Target, the PRC barrel domain of ribosome maturation factor RimM from Gluconacetobacter diazotrophicus: QDEFYFTDLIGMDVRAQGTDAPLGRVLVVHDYGAGVSLELGGQGHAPLILPFTRACFPVVDVAAGRIEAVLPDEIEVQGDLSD

Starting antibody Fv: VH: QVQLVQSEAEVKKPGSSVKVSCKASGGLFINSAISWVRQAPGQGLEWMGGIILIFGSINYAQKFQGRVTITADKSTSTAYMELSSLRSEDTAVYYCARQEWGTPDDSDDDYDYWGQGTLVTVSS VL: DIQMTQSPSSLSASVGDRVTITCRASQSIYSALNWYQQKPGKAPKLLIYAASKLESGVPSRFSGSGSGTDFTLTISSLQPEDFATYYCQQELTFPWTFGQGTKVEIK

Modelled complex:
């Protein structure tokens, strides 16, 4: 039977919920014991690391290759640095 | 109706182990987490540990580290929690809960499903 | 571990009252906070996730607010079915700790 592993998310396109603004793609899954975080970036976006919580990632659709994110108020959007 | 069905209540002696099952009928594991939460009589909710199924990422609350083992069997959609070296203060109702990340096809995501609870009584 | 402290531990209220329950995290959890309702003999039921978002089927008299460390659950007009115990839970970092609970009783 199919396994659910990190590679299912790497490379997925990530968009801001509501605005559909691109936030990059999943580059790295960080799992260091206190929780899981996704590192987003590429295609001119500055790196952005968000905790893998339902608050930050309300939609994760592996089959469609689609992730929607909500940026916490305390984390500044850093995509502007890329261009 | 959801559909986390847990194994039956158990009476255990101190020093023994208990393994509680949680079968998730009709649900997908692919974008979910399974948590184990217990509640002693008259007390609040206590998170014991969980598994994020997308990553196979498992974590235990420090209080239970070394005594608890959480596993999941994807082919039967069943999660398990085993607690060893039981003491009288481990008497509690043990819940499994499935937390889901949303999908585009579900405009109103239902994120939490809870089992009915399994009473484990530890008495000498 | 992140400690979650609820206030009050219990309260008495009448049908129609506005009820406010607070939850404080020992460090910032951004908006990674859930609110649960639990009735005697039943499993908890999710009301609010991501601090302020209503779970499907939850009446609009329930609302959540806050971010960072201070969070509030509000019931705008208490109904007979709302007498229960309410728990907050953070899900930013493991362990996903709960508050100690707030029992809402009929006055």
């Amino acid at each position: 039977q199919d396994e659910f592993y990190f590679t299912d998310l790497i490379g997925m396109d990530v968009r801001a919920q509501g605005t559909d603004a691109p936030l990059g793609r999943v580059l790295v899954v960080h799992d260091y014991g206190a929780g899981v975080s996704l590192e987003l970036g590429g295609q001119g976006h500055a790196p952005l690391i968000l905790p893998f919580t339902r608050a930050c990632f309300p939609v994760v659709d592996v089959a469609a290759g689609r992730i929607e994110a909500v940026l916490p108020d305390e984390i500044e959007v850093q995509g502007d640095l890329s261009d | 109706q959801v559909q986390l069905v847990q194994s039956e209540a158990e009476v255990k002696k101190p020093g023994s182990s208990v393994k509680v099952s949680c079968k998730a009928s009709g649900g997908l594991f692919i974008n979910s987490a399974i948590s184990w939460v217990r509640q002693a009589p008259g007390q609040g909710l206590e998170w014991m540990g969980g598994i994020i199924l997308i990553f196979g990422s498992i974590n235990y609350a420090q209080k239970f580290q070394g005594r608890v083992t959480i596993t999941a069997d994807k082919s039967t959609s069943t999660a398990y929690m085993e607690l060893s070296s039981l003491r009288s203060e481990d008497t509690a109702v043990y819940y499994c809960a499935r937390q889901e990340w949303g999908t585009p096809d579900d405009s109103d995501d239902d994120y939490d499903y809870w089992g009915q609870g399994t009473l484990v009584t530890v008495s000498s | 571990d992140i400690q979650m402290t609820q206030s009050p531990s219990s309260l008495s209220a009448s049908v129609g009252d506005r009820v406010t329950i607070t939850c404080r995290a020992s460090q910032s959890i951004y908006s990674a906070l859930n609110w649960y309702q639990q009735k005697p003999g039943k499993a908890p039921k999710l009301l609010i996730y991501a601090a302020s978002k209503l779970e499907s089927g939850v009446p609009s008299r329930f609302s959540g607010s806050g971010s960072g460390t201070d969070f509030t659950l509000t019931i705008s007009s208490l109904q007979p079915e709302d007498f229960a115990t309410y728990y907050c839970q953070q899900e930013l970092t493991f362990p996903w700790t709960f508050g100690q609970g707030t029992k809402v009783e009929i006055k």

Antibody residues are marked HC (heavy chain) or LC (light chain), and unmarked residues belong to the target. Numbering runs sequentially along each chain and follows no antibody scheme. Every structure and every effect on binding described here is predicted by computation, not measured.

In the starting complex, CDR-H2 covers a hydrophobic patch formed by target Phe6, Leu9, Val29, Val36 and Phe52. CDR-H3 lies along the stretch from Phe52 to Asp61, and both antibody chains meet Arg54. The light chain also reaches the loop at Ala34 and Gly35, the surface around Pro51 and Thr53, and Pro72 and Glu74. Each design is compared with the parent sequence, meaning the best one found up to that point.

## Design 1: HC 104 and LC 91

This design changes HC proline 104 to aspartate and LC glutamate 91 to serine. The proline rests on Val59 and Asp61, and the glutamate forms a salt bridge with Arg54. The pair scores far below the parent sequence and is discarded. No reliable binding pose emerges. Removing a partner of Arg54 and placing a negative charge near Asp61 are both plausible causes.

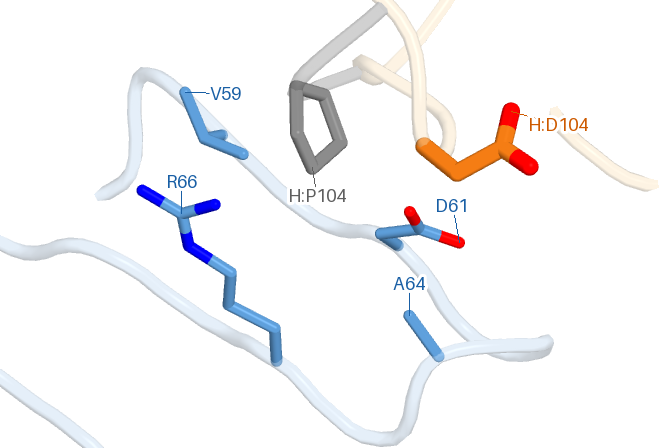
HC proline 104 to aspartate, overlaid on the parent pose near Val59 and Asp61, with the old side chain gray, the new one orange and target residues blue. The close-ups each come from a single predicted structure, whose polar contacts are dashed; the text follows the consensus of the predictions, so the two can differ.

## Design 2: HC 54 and LC 31

The changes are HC isoleucine 54 to methionine and LC serine 31 to arginine. The isoleucine contacts Leu9 and shares a backbone hydrogen bond with Tyr5, while the serine only grazes Ala55. Together they are expected to enhance affinity, and both are kept.

Methionine retains those contacts and also reaches Val60, arginine forms a salt bridge with Asp73, and HC Trp101 gains a hydrogen bond to the Thr53 backbone. The flexible hydrophobic side chain, the new charge pair or both may contribute.

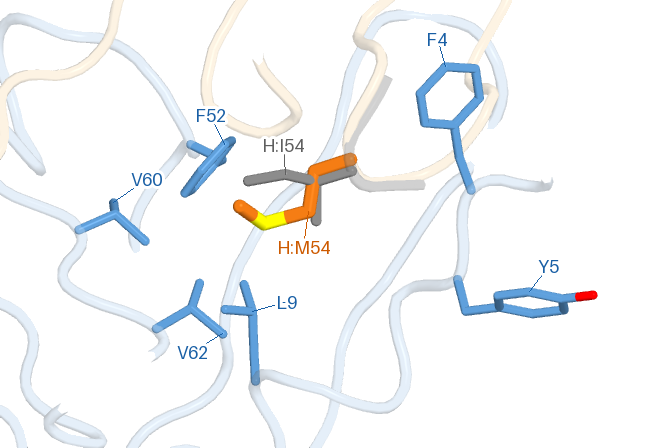
HC isoleucine 54 to methionine, with target Tyr5, Leu9 and Val60.

## Design 3: HC 111 and LC 30

HC tyrosine 111 to leucine is paired with LC tyrosine 30 to leucine. The first tyrosine hydrogen-bonds to Arg54 through its backbone, and the second lies against Pro72 and Glu74. This design scores above the parent sequence and replaces it.

HC Leu111 preserves the backbone bond, LC Leu30 shifts to Pro51, and HC Ala72 gains contact with Phe4. Leucine may fit well against the nonpolar proline ring, although neither change is tested alone.

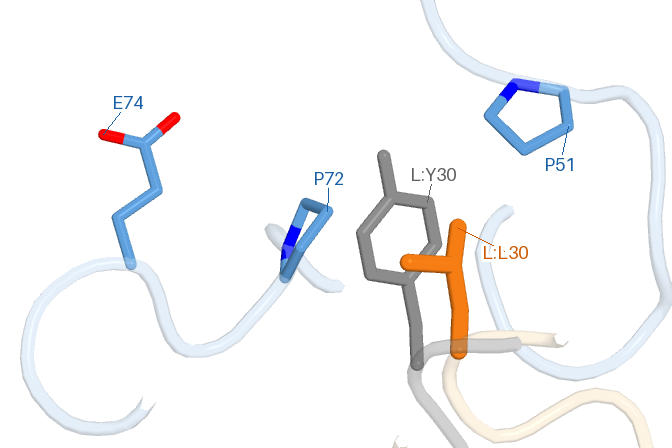
LC tyrosine 30 to leucine, with target Pro51, Pro72 and Glu74.

## Design 4: HC 107

HC serine 107 to glutamine alters a CDR-H3 position with no persistent target contact. The design scores about level with the parent sequence, so serine stays. Glutamine does not engage the target either, which probably explains why exchanging these polar side chains matters little.

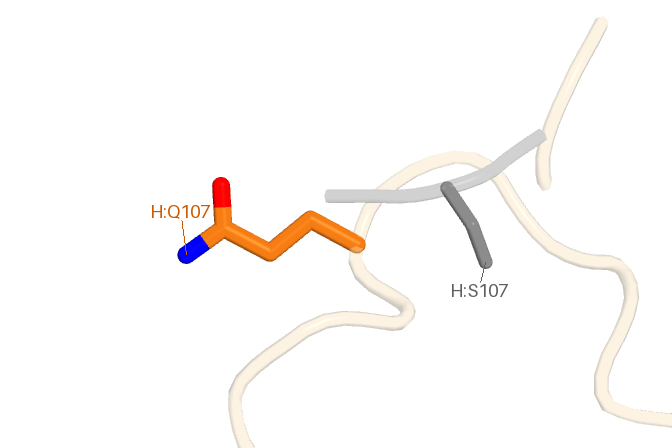
HC serine 107 to glutamine, with the parent overlaid on the new pose and no target residue near enough to draw.

## Design 5: HC 53

HC leucine 53 to tyrosine replaces a CDR-H2 side chain that sits against Phe4. The change is expected to reduce affinity and is dropped. Tyrosine only brushes Phe4, and HC Ala72 loses its contact with that residue, suggesting that the larger, more rigid side chain fits poorly here.

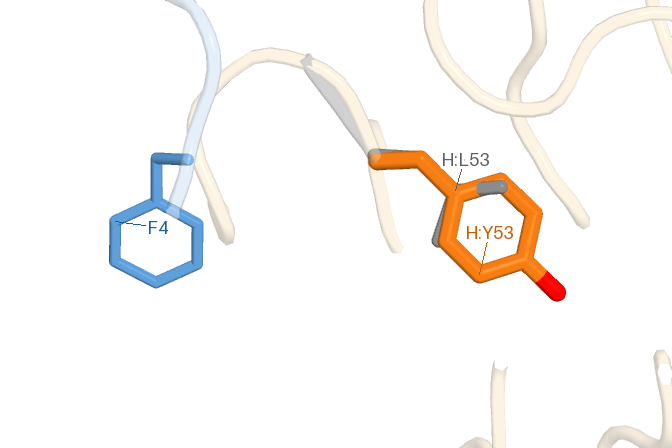
HC leucine 53 to tyrosine, beside target Phe4.

## Design 6: HC 30 and HC 99

This design combines HC isoleucine 30 to phenylalanine with HC glutamine 99 to glutamate. In the parent model, the isoleucine touches Phe6 and the glutamine lies against Arg54. The result scores far below the parent sequence, and neither change is kept.

Glutamate adds a salt bridge to Arg54, but phenylalanine finds no stable contact. HC Ala72 and HC Lys74 lose Phe4, and HC Trp101 loses Phe57. The lost packing appears to outweigh any benefit from the added charge pair.

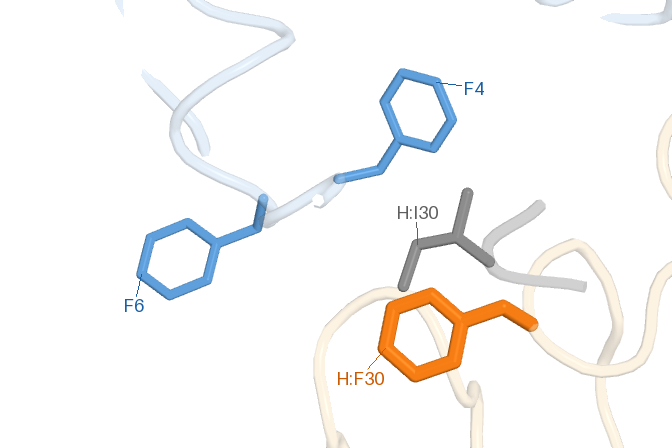
HC isoleucine 30 to phenylalanine, with target Phe4 and Phe6.

## Design 7: HC 53 and LC 92

Here the changes are HC leucine 53 to isoleucine and LC leucine 92 to asparagine. The leucines contact Phe4 and Pro51, respectively. The combination is expected to enhance affinity and becomes the parent sequence.

HC Ile53 has no lasting target contact, and LC Asn92 only skims Ala34, Pro51 and Thr53. HC Ala72 and HC Lys74 also leave Phe4. The contacts do not explain the gain.

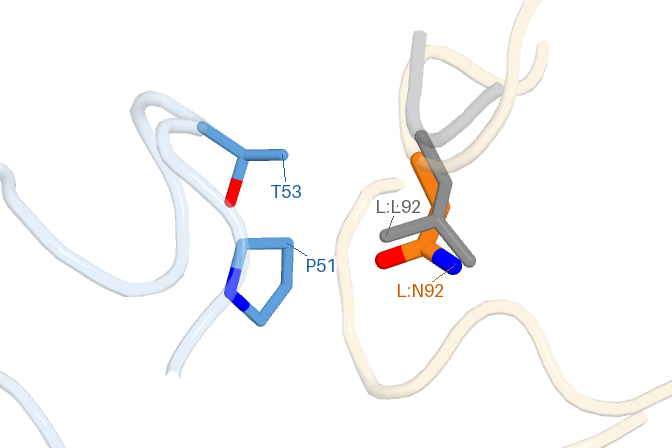
LC leucine 92 to asparagine, with target Pro51 and Thr53.

## Design 8: HC 57

HC serine 57 to asparagine replaces a hydrogen-bond partner of Asp31. It scores below the parent sequence and is set aside. Asparagine leans on Val36 and no longer bonds to Asp31. The short hydroxyl side chain probably meets the carboxylate at a geometry that the longer amide cannot reproduce.

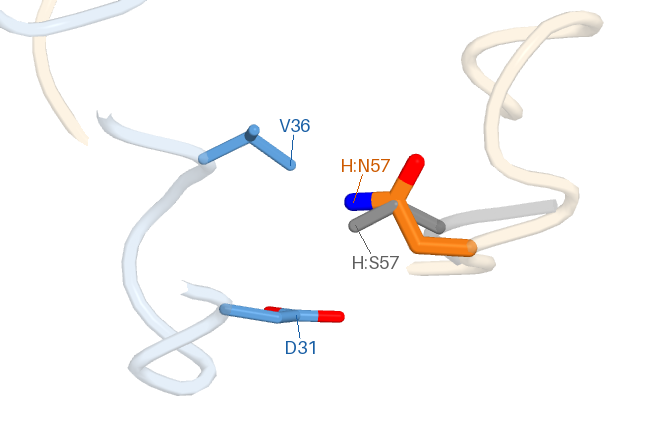
HC serine 57 to asparagine, with target Asp31 and Val36.

## Design 9: HC 30 and LC 94

HC isoleucine 30 to leucine accompanies LC phenylalanine 94 to valine. The isoleucine now contacts Phe4, while the phenylalanine covers Ala34 and Gly35 and shares a backbone hydrogen bond with Ala34. These changes are expected to reduce affinity and are not retained.

Leucine moves to Tyr5. Valine keeps both Ala34 interactions but loses Gly35, and the hydrogen bond from HC Asn59 to Gly33 disappears. A smaller side chain may support this target loop less well, though the HC change could also contribute.

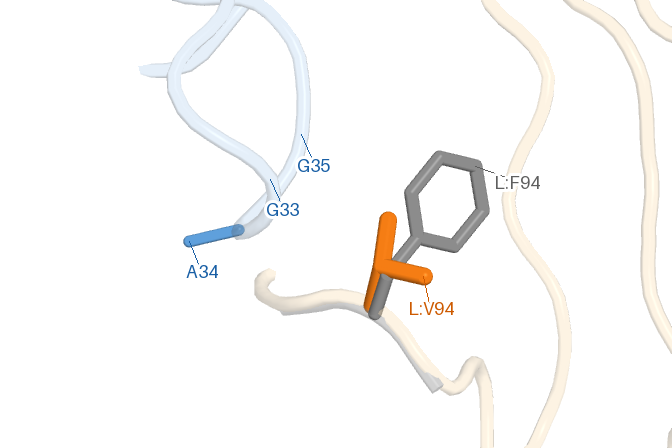
LC phenylalanine 94 to valine, with target Gly33, Ala34 and Gly35.

## Design 10: HC 100

HC glutamate 100 to tryptophan alters a residue in marginal contact with Arg54. The design scores far below the parent sequence, and glutamate remains.

Tryptophan makes similarly faint contact, while HC Gly102 loses its backbone hydrogen bond with Pro58. The bulky ring may distort CDR-H3, and removing a negative charge near Arg54 may add to the cost.

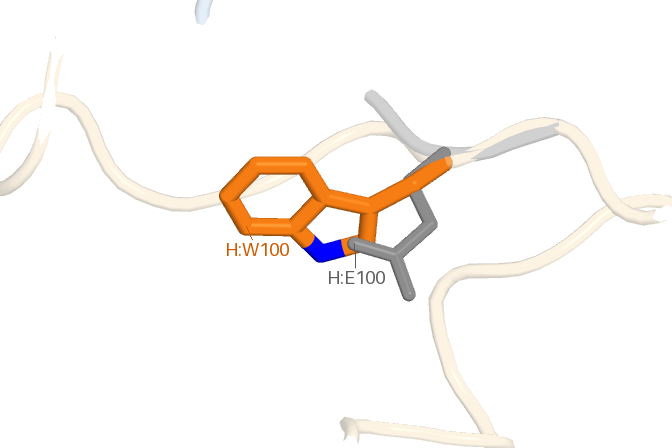
HC glutamate 100 to tryptophan, with no target residue near enough to draw.

## Design 11: HC 59

HC asparagine 59 to glutamine lengthens a side chain that hydrogen-bonds to the Gly33 backbone. The change is expected to reduce affinity and is discarded. Glutamine makes the same bond, so the contacts offer no explanation. Holding a more flexible side chain in place is one possible cost.

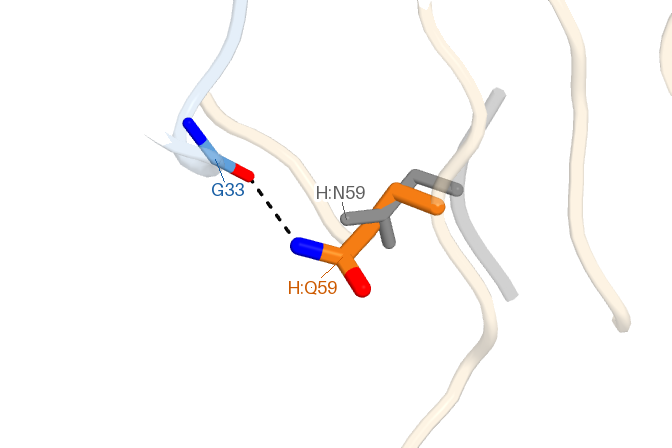
HC asparagine 59 to glutamine, beside target Gly33.

## Design 12: LC 50 and LC 91

This design changes LC alanine 50 to isoleucine and LC glutamate 91 to tryptophan. The alanine sits against Ala55, and the glutamate pairs with Arg54. It scores far below the parent sequence, which stands.

The complex cannot be modelled with confidence. As in design 1, the salt bridge partner at LC 91 is removed, hinting that it matters, but crowding by two larger side chains could also be responsible.

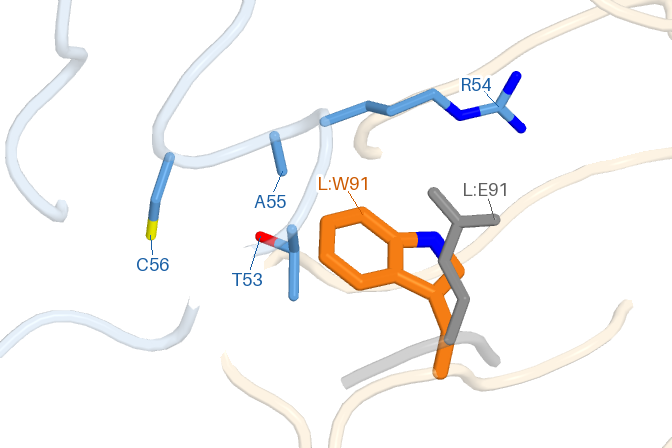
LC glutamate 91 to tryptophan, overlaid on the parent pose near target Thr53, Arg54 and Ala55.

## Design 13: HC 107 and LC 92

HC serine 107 to aspartate is combined with LC asparagine 92 to leucine, the starting residue. The serine has no regular target partner, and the asparagine lightly touches Ala34, Pro51 and Thr53. The pair scores below the parent sequence and is dropped.

Aspartate remains unengaged. Leucine regains Pro51, but LC Leu30 loses Pro51 and LC Ala32 loses Thr53. Leucine at LC 92 may displace these neighbours, which would agree with design 7, although an effect of the added charge cannot be excluded.

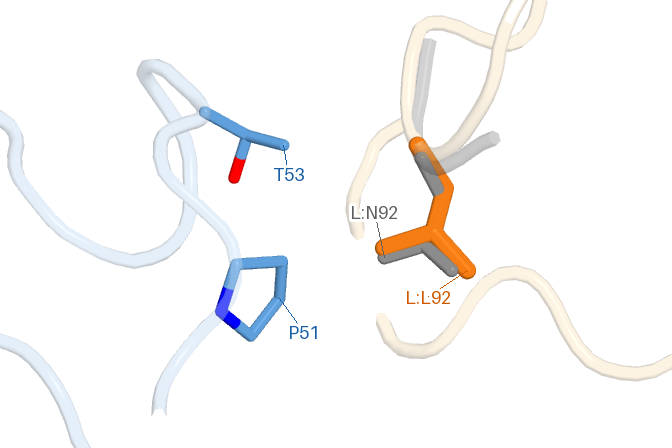
LC asparagine 92 to leucine, with target Pro51 and Thr53.

## Design 14: LC 32

LC alanine 32 to leucine enlarges a side chain that rests on Thr53. This is expected to reduce affinity sharply, so alanine stays. The pose is too uncertain to assign new contacts. Most likely, the space against Thr53 admits a methyl group but not a leucine.

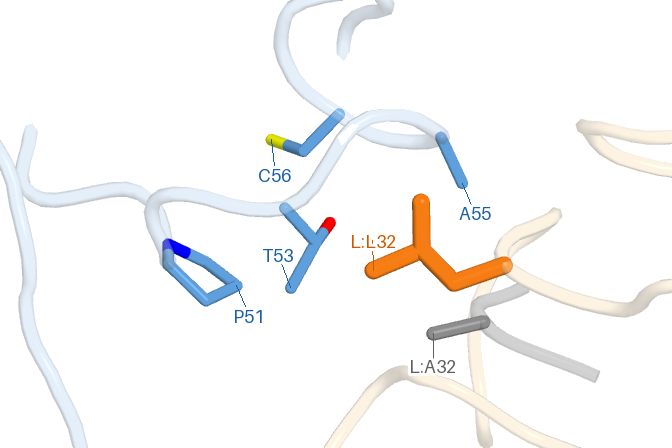
LC alanine 32 to leucine, with target Pro51, Thr53, Ala55 and Cys56.

## Design 15: HC 30

HC isoleucine 30 to tyrosine replaces a side chain in contact with Phe4. Predicted affinity is essentially unchanged, and the parent sequence is retained. Tyrosine leaves Phe4 and grazes Asp8 and Val62. The position can apparently tolerate a ring, so the large drop in design 6 cannot simply be assigned to aromatic bulk here.

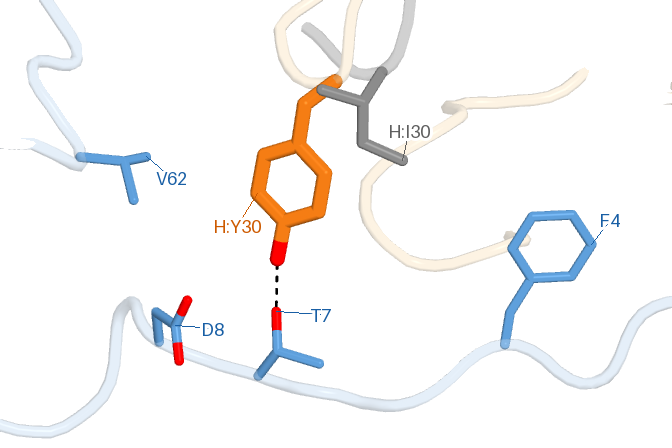
HC isoleucine 30 to tyrosine, with target Phe4, Asp8 and Val62.

## Design 16: LC 30 and LC 94

The changes are LC leucine 30 to tryptophan and LC phenylalanine 94 to asparagine. The leucine contacts Pro51 and Pro72, and the phenylalanine covers Ala34 and Gly35. Scoring far below the parent sequence, the design is discarded.

Tryptophan leaves Pro51 and spreads over Ala55, Cys56, Val70, Leu71 and Pro72, while LC Ala32 loses Thr53. Asparagine holds Ala34 but not Gly35, and HC Asn59 loses its bond to Gly33. The broader tryptophan contact seems unable to offset disruption at these two sites.

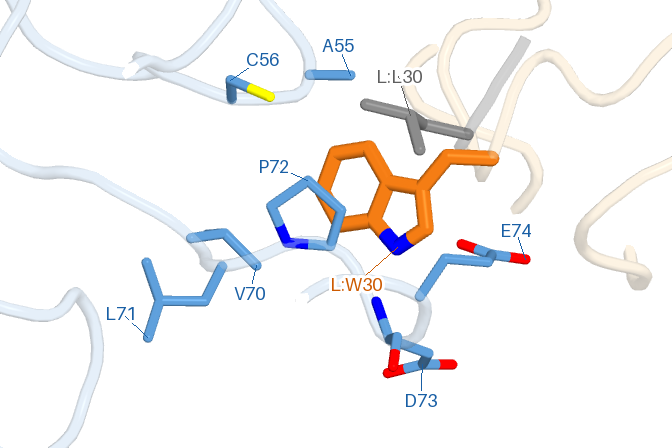
LC leucine 30 to tryptophan, with target Ala55, Cys56 and Val70 through Glu74.

## Design 17: LC 93 and LC 94

LC threonine 93 to tryptophan is paired with LC phenylalanine 94 to valine. The threonine just reaches Ala34, while the phenylalanine lies across Ala34 and Gly35. The pair is expected to reduce affinity and is not carried forward.

Both new side chains contact Ala34 and the backbone bond survives, but the Gly35 contact and the bond from HC Asn59 to Gly33 are lost. These losses accompany every replacement of LC Phe94, suggesting that its ring steadies the loop, although it is never changed alone.

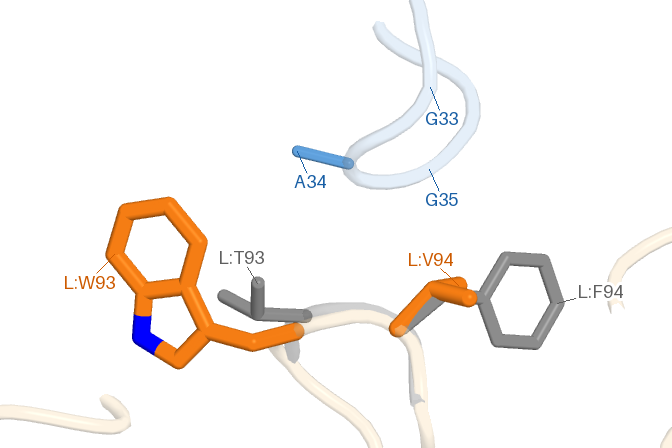
LC threonine 93 to tryptophan and LC phenylalanine 94 to valine, with target Gly33, Ala34 and Gly35.

## Design 18: HC 104

HC proline 104 to valine alters the CDR-H3 residue resting on Val59 and Asp61. The design scores above the parent sequence, and the change is kept.

Valine contacts Asp61 and Arg66, its backbone hydrogen-bonds to Asp61, and HC Thr103 also gains contact with Asp61. Proline has no backbone NH, so the benefit plausibly comes from supplying that donor while keeping a compact nonpolar side chain.

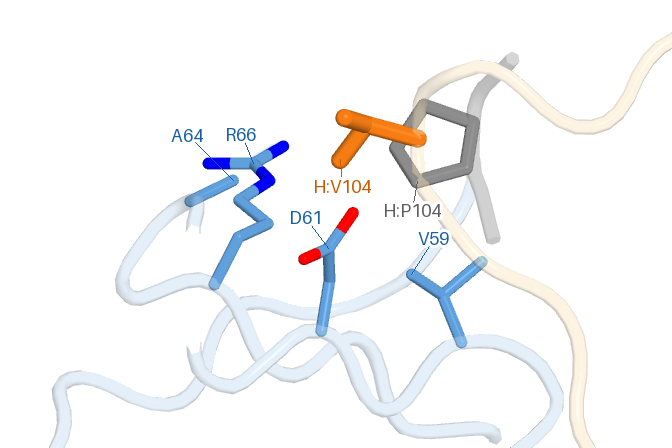
HC proline 104 to valine, with target Val59, Asp61 and Arg66.

## The resulting antibody

Design 18 is the best overall and scores far above the starting antibody: VH: QVQLVQSEAEVKKPGSSVKVSCKASGGLFINSAISWVRQAPGQGLEWMGGIIIMFGSINYAQKFQGRVTITADKSTSTAYMELSSLRSEDTAVYYCARQEWGTVDDSDDDLDYWGQGTLVTVSS VL: DIQMTQSPSSLSASVGDRVTITCRASQSILRALNWYQQKPGKAPKLLIYAASKLESGVPSRFSGSGSGTDFTLTISSLQPEDFATYYCQQENTFPWTFGQGTKVEIK

It carries Ile53, Met54, Val104 and Leu111 in the HC, and Leu30, Arg31 and Asn92 in the LC. Its interface is predicted with confidence, but some earlier contacts do not persist. HC Met54 retains only its packing with Leu9, and Asp73 hydrogen-bonds to LC Ser67 instead of pairing with LC Arg31.

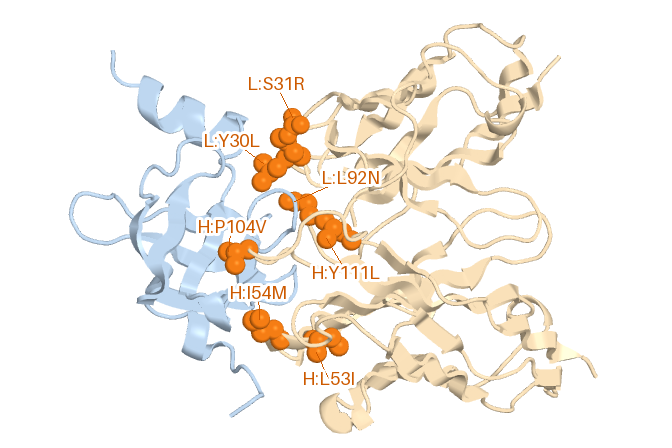
The whole final complex, with the target pale blue, the antibody pale orange and side chains that differ from the start as orange spheres.

## What the target favors

The predictions favor a hydrophobic core with closely fitted polar contacts around it. HC Phe55 and HC Met54 cover the patch around Leu9, HC Trp101 lies among Phe52, Phe57 and Val60, and HC Gly102 pairs with the target backbone. Of these, only HC 54 is varied, so the roles of the others are inferred from structure alone. Nearby, the preferred residues are an acid at LC 91 facing Arg54 and a compact nonpolar residue at HC 104 whose backbone can bond to Asp61.

Along Asp31 to Gly35, the models favor short hydrogen-bonding side chains at HC 57 and HC 59, and probably an aromatic ring at LC 94. Around Pro51 and Thr53, they favor alanine at LC 32 and, on the evidence of paired changes, leucine at LC 30 and asparagine at LC 92. HC 107 tolerates glutamine and HC 30 tolerates tyrosine, without benefit.

The predictions argue against added bulk at LC 32, HC 53 or HC 100, longer side chains at HC 57 or HC 59, and combinations that remove LC Glu91 or LC Phe94. They also disfavor gaining a salt bridge or a broad aromatic contact at the expense of the surrounding interface.